# Substitutions in an antibody Fv against the toxin RelE

An asparagine stands out at this binding site, a polar side chain in the middle of a largely hydrophobic helical face. It belongs to the target, the addiction module toxin RelE from Bacteroidota. The starting antibody Fv covers that helix with its heavy-chain loops, while CDR-L1 pairs, backbone to backbone, with a neighbouring target strand.

Target sequence: MNKHSQYAEALNAWISIVEDCCWEKPQDILNDFSSTNILHKRDNKQSIKSPERAVFDIKGNHIRIIVKYQFFTKQKKCILYLKWIGTHAEYTKICDKNQQYDINLFK

Starting Fv: VH: EVQLVQSGAEVKKPGASVKVSCKASGYTFTDYFMHWVRQAPGQGLEWIGYIYPRFGSTTYRRKFQGRVTMTADTSTSTVYMELSSLRSEDTAVYYCARGASDLFLYTGFAYWGQGTLVTVSS VL: DVQVTQSPSSLSASVGDRVTITCRSSQSAIIIIGGDYFSWYLHKPGKAPQLLIYEASKRASGVPDRFSGSGSGTDFTLTISSLQPEDFATYYCQQSGPKSFTFGQGTKVEIK

This is the structural model for those sequences.
């Protein structure tokens, strides 16, 4: 998992598809990518806030991408911030530690 | 420390082909996209396409599709751009340029080769 | 294809002047990965282009702070707060993204 470059081709193919999408709310993401997991509030802890994160499944369930999304409805704009990329198995490990809500490999 | 060193100037006749090389050093060659950009005399910069050396995958601007071929030789850390069926309007300085990210394709071009003048004249 | 219109095409200025160059893209991004994919370059004859600004407003390494970028969506601006002798050059903007790697046509900044 140390080399981000191994995911570069799949990531950029996914970005090309996403840039053609029109998203103003989380349901719009699910309409275009039905296997996406929209993350909800941080479990069992201090505040009940949406983390504003989605987990995409790409390349035949081999690769997971965690993004933070932000909608700007009046400007008809959605910004996605890449937070993590890895294999399905790696994603399971970070979920076992509840890290999917906060992990950030990209500043 | 990142360096992109290109092959020397070429003079070609219309209808010929030219192959320009770009030797990379100072980074992991297979981790970064390599772009080609040209500038005709009195004109601006024009993007041609890119190659991803790890897999040899390429994307070309539509204008050049069918005339341009990009390849990479990982043993020498060298990319090549070949432009065929040359016309006088292909006279330009050709640059290789490395993307800024080993993950995102759609970044600025942080490192550039010194340029290669290709002159097409009858 | 995305079109990027840069203005002015040329300008004359003196050392110490404030210079503003603008670019307009024909398409706004509806979804942006990691911010606005807009860059600015400096180019002198006989030299390779030099990246000045990336992601609309971030200065590349080693670029003096007299260079600043601003804008979002379709409209972007490069500002040189106090022009120096080494700043006489041609400047290019670039929109990078899944739809294109399109340069503006350039702005030649000449000594007055």
């Amino acid at each position: 998992m140390n080399k981000h470059s191994q995911y570069a081709e799949a990531l950029n193919a996914w970005i090309s598809i996403v840039e053609d999408c029109c998203w103003e709310k989380p349901q719009d993401i699910l309409n275009d990518f039905s296997s996406t997991n929209i993350l909800h509030k941080r479990d069992n802890k201090q505040s009940i806030k949406s983390p504003e994160r989605a987990v995409f499944d790409i390349k035949g369930n081999h690769i997971r991408i965690i993004v933070k999304y932000q909608f700007f409805t009046k400007q008809k704009k959605c910004i996605l911030y890449l937070k993590w990329i890895g294999t399905h198995a790696e994603y399971t490990k970070i979920c076992d530690k509840n890290q999917q809500y906060d992990i950030n490999l990209f500043k | 420390e990142v360096q992109l060193v290109q092959s020397g100037a070429e003079v070609k006749k219309p209808g010929a082909s030219v192959k320009v090389s770009c030797k990379a050093s100072g980074y992991t060659f297979t981790d970064y996209f390599m772009h080609w950009v040209r500038q005709a005399p009195g004109q601006g910069l024009e993007w041609i396409g890119y190659i991803y050396p790890r897999f040899g995958s390429t994307t070309y601007r539509r204008k050049f599709q069918g005339r341009v071929t990009m390849t990479a030789d990982t043993s020498t850390s060298t990319v090549y751009m070949e432009l065929s069926s040359l016309r006088s309007e292909d006279t330009a300085v050709y640059y290789c340029a490395r993307g800024a990210s080993d993950l995102f394709l759609y970044t600025g071009f942080a490192y550039w080769g010194q340029g290669t003048l290709v002159t097409v004249s009858s | 294809d995305v079109q990027v219109t840069q203005s002015p095409s040329s300008l004359s200025a003196s050392v110490g002047d404030r210079v503003t160059i603008t670019c307009r893209s024909s398409q706004s991004a509806i979804i942006i990965i990691g911010g606005d994919y807009f860059s600015w370059y400096l180019h002198k004859p006989g030299k390779a282009p030099q990246l000045l600004i990336y992601e609309a407003s971030k200065r590349a390494s080693g670029v003096p702070d007299r260079f600043s970028g601003s804008g979002s969506g379709t409209d972007f601006t490069l500002t040189i707060s106090s022009l120096q002798p080494e700043d006489f050059a041609t400047y290019y903007c670039q929109q990078s993204g899944p739809k294109s790697f399109t340069f503006g046509q350039g702005t030649k900044v000449e000594i007055k």

All structures and binding effects here come from computation, not from experiment. Binder residues carry the prefix H: (heavy chain) or L: (light chain), target residues have no prefix, and numbering is sequential along each chain. Each design is built on and compared with the reference, the best design so far.

## H:L105I

Does it matter where this CDR-H3 side chain branches?

Result: Predicted affinity is about the same. H:L105 rests against the central asparagine, N12, and hydrogen-bonds to it through the backbone. Isoleucine keeps the packing but not the bond, which suggests that this bond is dispensable. The reference keeps leucine.

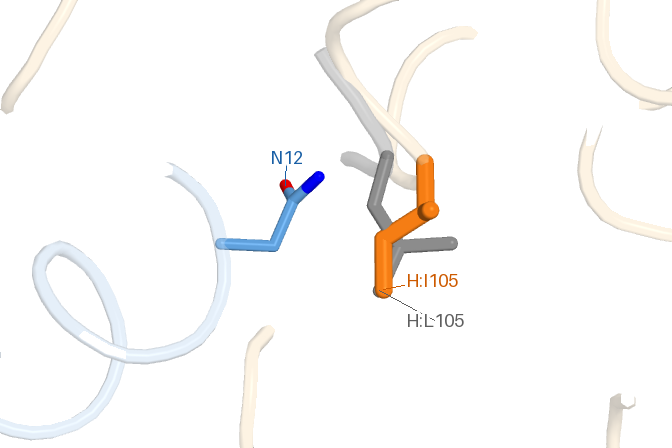
H:L105I beside target N12, with the old side chain in gray, the new one in orange and the target in blue. Throughout, dashed lines are the polar contacts of just the one model drawn; some don't hold up in repeat predictions, and the text doesn't count them.

## H:L103F and L:K99R

What follows when CDR-H3 gains an aromatic ring and a CDR-L3 lysine becomes arginine?

Result: The design scores far below the reference and is set aside. H:L103 nestles among H4, A8, L11 and F106, with its backbone bonded to N12, whereas L:K99 only grazes D20. The variant cannot be placed reliably on the target. Crowding around the ring is plausible, but this pair cannot separate the two effects.

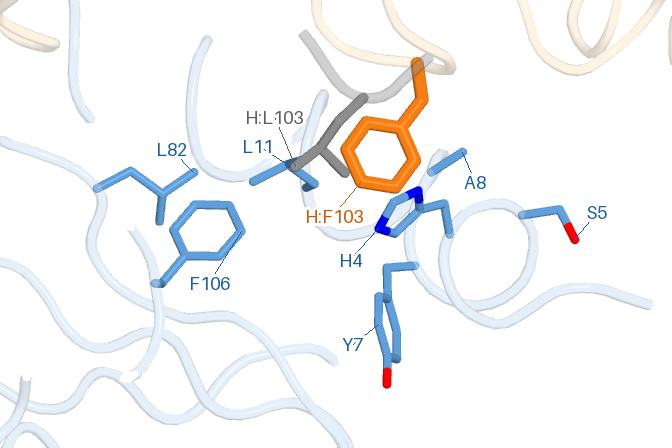
H:L103F among target residues including H4, A8, L11 and F106.

## H:F33R

Can arginine stand in for phenylalanine in CDR-H1?

Result: Predicted affinity is far lower, and the reference stands. H:F33 lies against the small, nonpolar A8. No dependable binding mode emerges with arginine, perhaps because a charged group is costly to bury beside a methyl group.

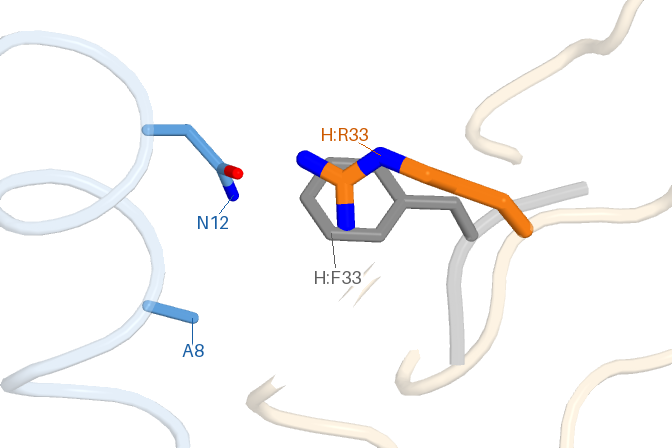
H:F33R with target A8 and N12.

## H:Y52F

What is the effect of removing this CDR-H2 hydroxyl?

Result: The design is a much poorer predicted binder, so tyrosine stays. H:Y52 hydrogen-bonds to the backbone of S5, which a phenylalanine side chain cannot do. The variant's placement is uncertain, but a need for a polar group here is a reasonable inference.

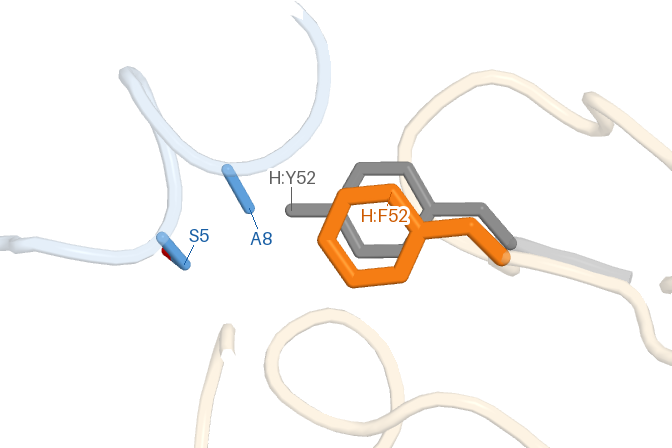
H:Y52F near target S5 and A8, with the variant laid onto the reference pose.

## H:Y52N

How does a small amide fare at the same position?

Result: It scores about level with the reference, which is retained. Asparagine trades the bond to the S5 backbone for a hydrogen bond to E9. Taken with phenylalanine, this suggests that a polar link to the helix matters more here than the ring does.

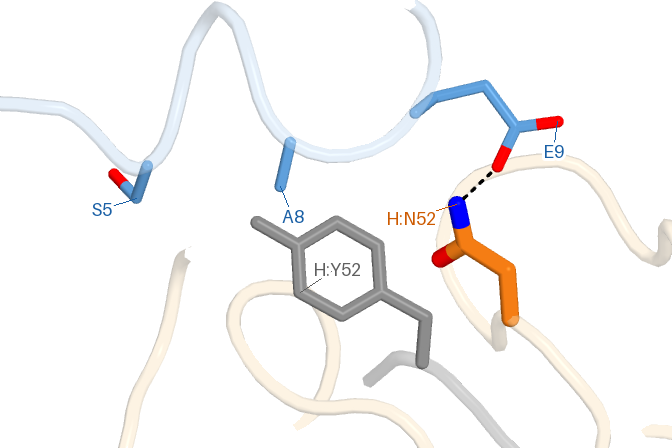
H:Y52N with target S5, A8 and E9.

## H:L103F and L:K99F

What if both the CDR-H3 leucine and the CDR-L3 lysine become phenylalanine?

Result: The design is predicted to bind far more weakly and is dropped. It yields no trustworthy pose, so the fate of the leucine's packing and the lysine's faint contact with D20 is unknown. H:L103F is common to both paired designs, which casts suspicion on it without isolating it.

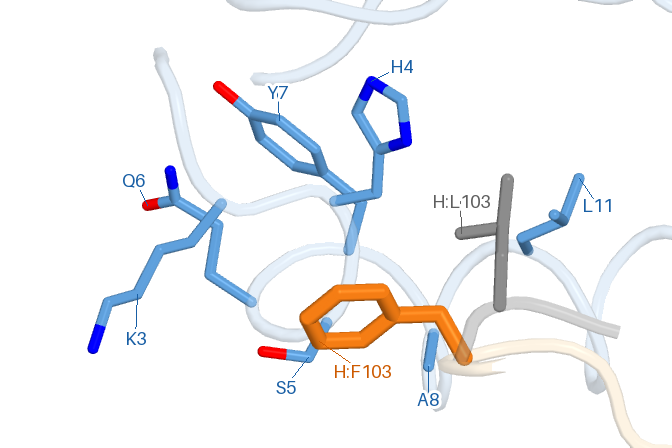
H:L103F near target H4, Y7, A8 and L11, with the variant laid onto the reference pose.

## L:A29E

How does this CDR-L1 position respond to a negative charge?

Result: Predicted affinity is lower, and alanine remains. L:A29 only brushes K77. Glutamate might seem a natural partner for that lysine, but the modelled complex is too uncertain to show any pairing. Repulsion from nearby E19 is one possible cause, and added bulk is another.

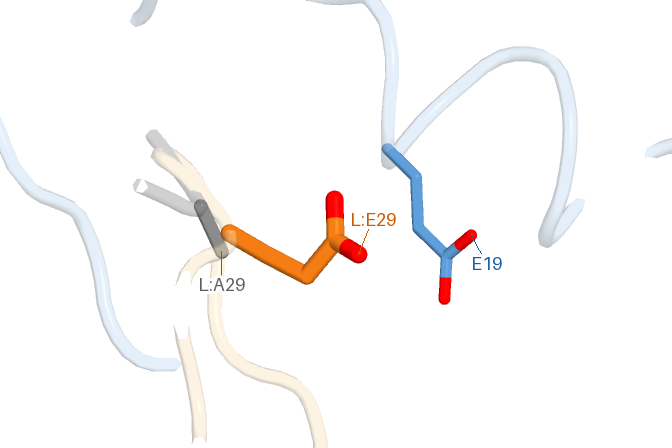
L:A29E with target E19.

## H:L103V

What does a smaller aliphatic side chain do at this CDR-H3 position?

Result: The design scores far below the reference, which keeps leucine. No reliable pose is available for comparison. Valine is shorter and branches closer to the backbone, so it probably cannot match leucine's fit among H4, A8, L11 and F106.

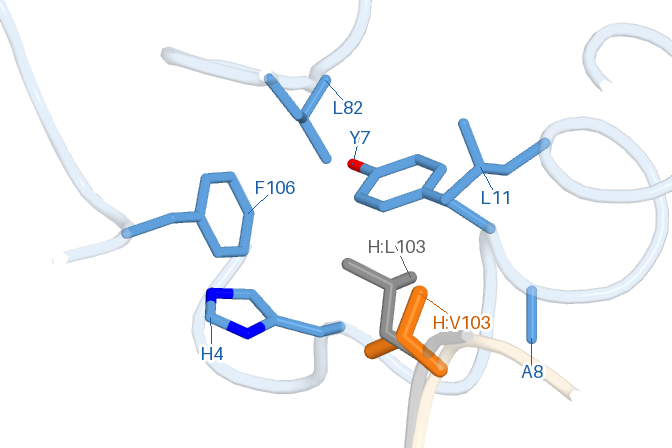
H:L103V near target H4, A8, L11 and F106, with the variant laid onto the reference pose.

## H:F33Y

What comes of adding a hydroxyl to this CDR-H1 ring?

Result: The design is predicted to bind more tightly and becomes the reference. Where phenylalanine leans on A8, tyrosine hydrogen-bonds to N12, whose amide can both donate and accept. Given the arginine outcome, the position seems to suit a neutral ring, preferably with a polar tip.

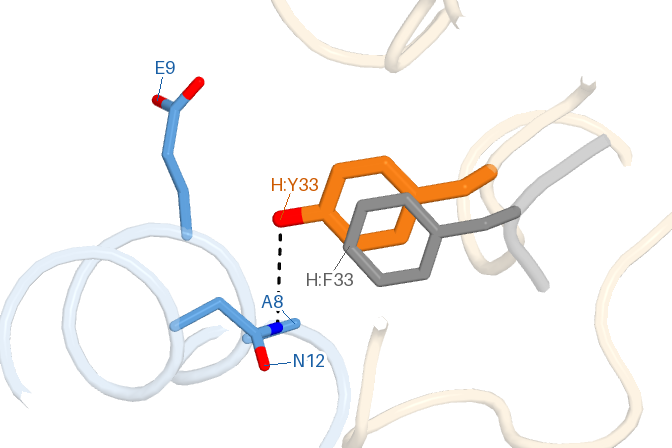
H:F33Y with target A8, E9 and N12.

## L:S28D

How does aspartate compare with serine at this point in CDR-L1?

Result: It gives a poorer predicted binder and is not kept. L:S28 hydrogen-bonds to K77, whereas aspartate makes no lasting contact with the target. A salt bridge needs suitable geometry as well as opposite charges, and this position may not provide it.

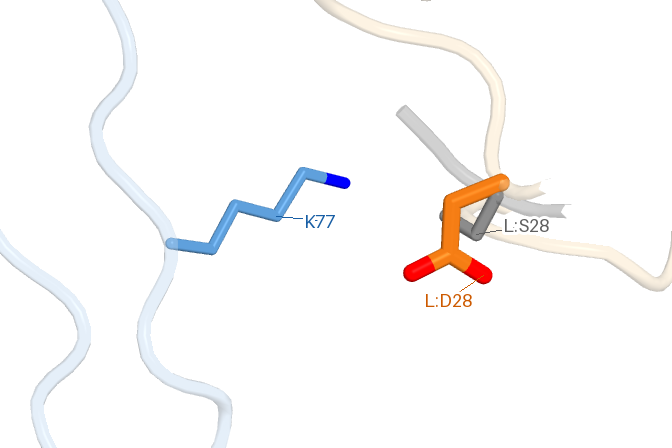
L:S28D with target K77.

## H:L103F

What does this phenylalanine do with no accompanying light-chain substitution?

Result: Predicted affinity is far lower, so leucine stays. The ring still meets H4, A8, L11 and F106, and the backbone bond to N12 persists. Its neighbour H:F104 loses contact with L11, although H:Y52 gains packing against A8 and L:I32 against K77.

The larger ring may disturb the fit of CDR-H3, but the contacts hardly explain so large a drop. This substitution alone could account for the outcomes of both earlier pairs.

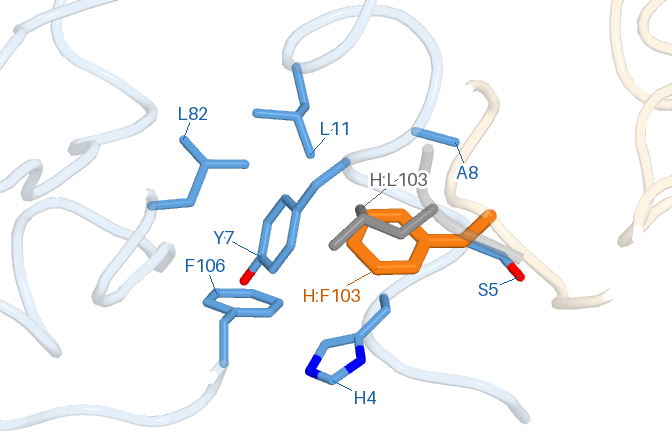
H:L103F among target residues including H4, A8, L11, L82 and F106.

## L:I32F and L:I33G

What happens when one CDR-L1 isoleucine grows and the next loses its side chain?

Result: The design scores below the reference, and both isoleucines stay. In the reference, the backbone of L:I32 pairs with those of C78 and L80, while L:I33 covers I15, V18 and L80. In the variant the pose shifts: L:F32 lies against W14, I15, V18 and L80, and L:G33 bonds to the L80 backbone.

L:A29 also replaces L:I30 as a backbone partner of C78, and L:I31 leaves V18. The loop appears to slip along the strand into a less favorable register, though neither substitution can be singled out.

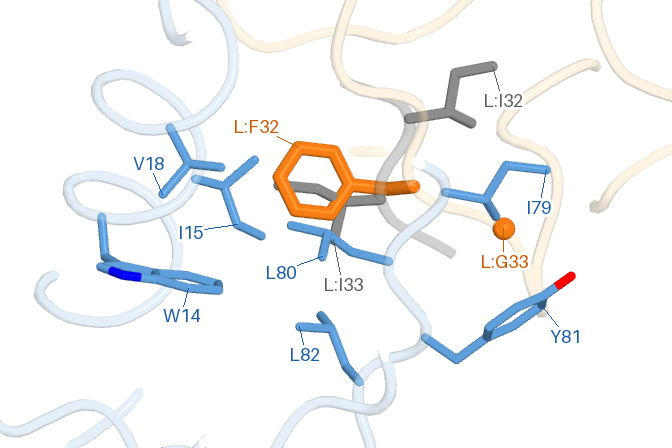
L:I32F and L:I33G with target residues including W14, I15, V18 and L80.

## H:F55S and L:I31V

What is the effect of smaller side chains in both CDR-H2 and CDR-L1?

Result: Predicted affinity is higher, and both substitutions join H:F33Y in the reference. H:F55 presses against E9, whereas serine hydrogen-bonds to it, and the bond from H:S57 to E9 disappears. L:V31 keeps isoleucine's contacts with V18, C21, W23 and L80 and adds C78, while L:I32 now reaches I79.

A hydroxyl plausibly suits the carboxylate better than a ring does, and valine may settle more snugly into its pocket. Either substitution, or both, could be responsible.

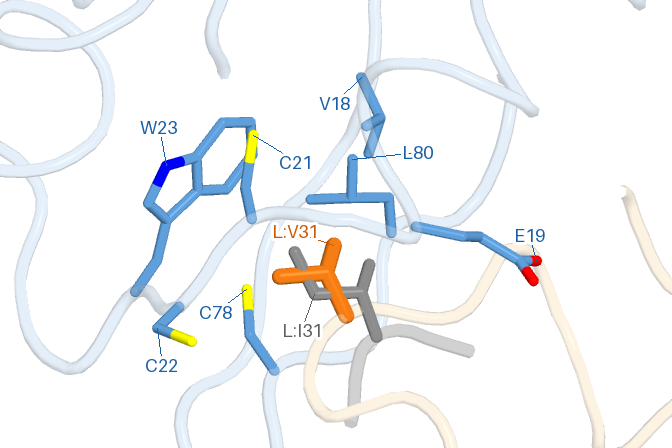
L:I31V among target residues including V18, C21, W23, C78 and L80.

## H:Y106H

How does histidine compare with tyrosine in CDR-H3?

Result: The design is a better predicted binder and becomes the reference. Tyrosine sits against I15, which histidine scarcely reaches. Elsewhere, L:I30 gains a backbone bond with E19, L:P98 packing against I15 and L:K99 packing against S16, while L:S28 loses its bond to K77. The local contact does not explain the gain, but the smaller ring may let the light chain settle against the helix.

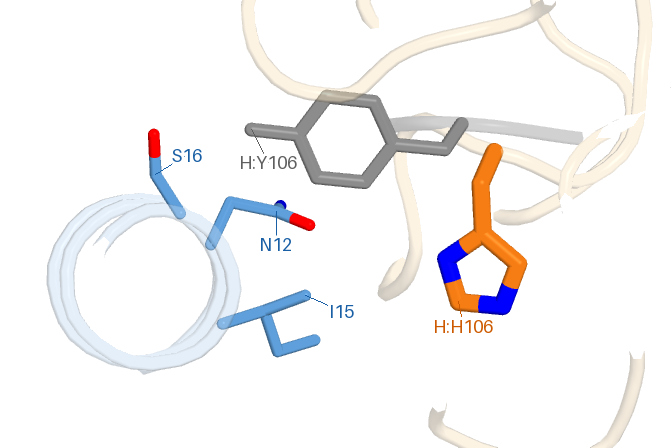
H:Y106H with target N12, I15 and S16.

## L:I30T

What if this branched CDR-L1 side chain becomes polar?

Result: Predicted affinity is essentially unchanged, and the reference keeps isoleucine. L:I30 touches C22 and forms backbone bonds with E19 and C78. Threonine retains the C78 pairing and, in place of the other contacts, hydrogen-bonds to the C21 backbone. The exchange seems roughly even.

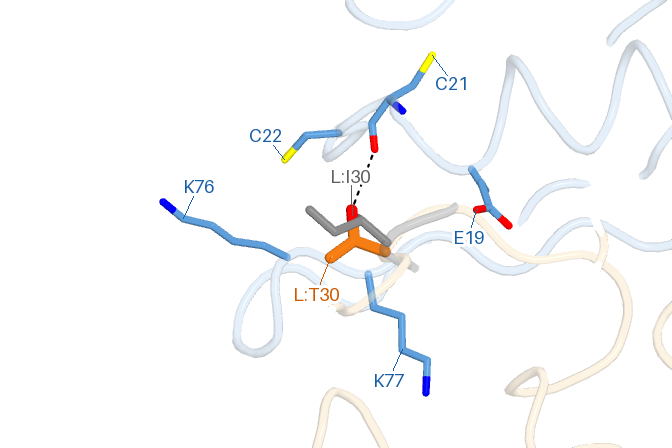
L:I30T with target E19, C21, C22, K76 and K77.

## L:V31F and L:K99T

What follows from a ring in CDR-L1 together with threonine in CDR-L3?

Result: The design is predicted to bind far more weakly, and neither substitution is kept. L:V31 fills the pocket formed by V18, C21, W23, C78 and L80, whereas phenylalanine merely skims E19, C78 and I79. L:I30 also loses its backbone bonds with E19 and C78.

L:T99 still touches S16 but lacks lysine's salt bridges to E19 and D20. An oversized ring and the lost charge are both plausible causes, and their shares are unknown.

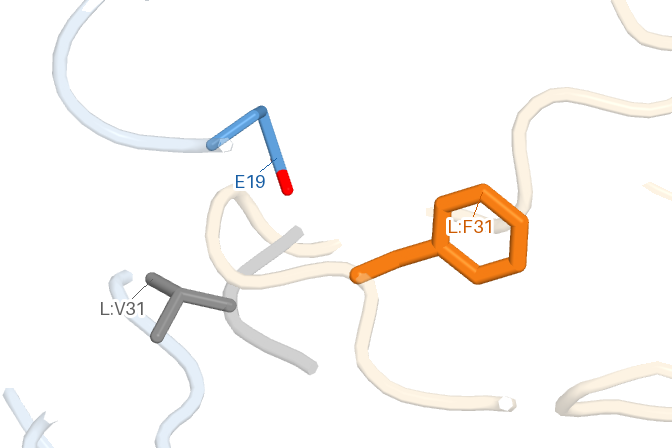
L:V31F near target E19, with the reference binder laid onto the new pose.

## The design with H:F33Y, H:F55S, H:Y106H and L:I31V

The best design of the series carries these four substitutions. It scores far above the starting Fv, and its interface is predicted with confidence.

Its sequence: VH: EVQLVQSGAEVKKPGASVKVSCKASGYTFTDYYMHWVRQAPGQGLEWIGYIYPRSGSTTYRRKFQGRVTMTADTSTSTVYMELSSLRSEDTAVYYCARGASDLFLHTGFAYWGQGTLVTVSS VL: DVQVTQSPSSLSASVGDRVTITCRSSQSAIVIIGGDYFSWYLHKPGKAPQLLIYEASKRASGVPDRFSGSGSGTDFTLTISSLQPEDFATYYCQQSGPKSFTFGQGTKVEIK

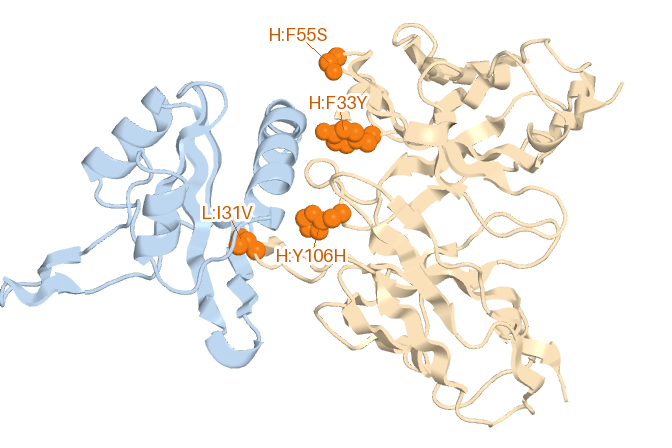
The whole complex, with the target in pale blue, the binder in pale orange and the side chains from H:F33Y, H:F55S, H:Y106H and L:I31V as orange spheres.

## What this target wants from a binder

Along the helix, the predictions favor closely fitted hydrophobic packing bordered by hydrogen bonds. Leucine is strongly preferred to phenylalanine or valine at H:103, and beside it H:F104 covers L11, I15 and L82. N12 takes bonds from the CDR-H3 backbone and from tyrosine at H:33. H:52 appears to need a polar group that reaches S5 or E9, and histidine is favored over tyrosine at H:106.

Along the strand, the predictions favor a CDR-L1 held in register with C78 and L80, with isoleucines at L:32 and L:33 and a compact aliphatic residue at L:31. Valine there and serine at H:55 are supported only as a pair. Lysine at L:99 complements E19 and D20 in the model, though its contribution is never isolated. H:105 tolerates isoleucine, and L:30 tolerates threonine.

The predictions argue against resizing H:103, placing arginine at H:33 or phenylalanine at H:52, and adding acidic residues at L:28 or L:29 merely because K77 is near. Phenylalanine at L:31 or L:32 also calls for caution, although each appears only alongside another substitution.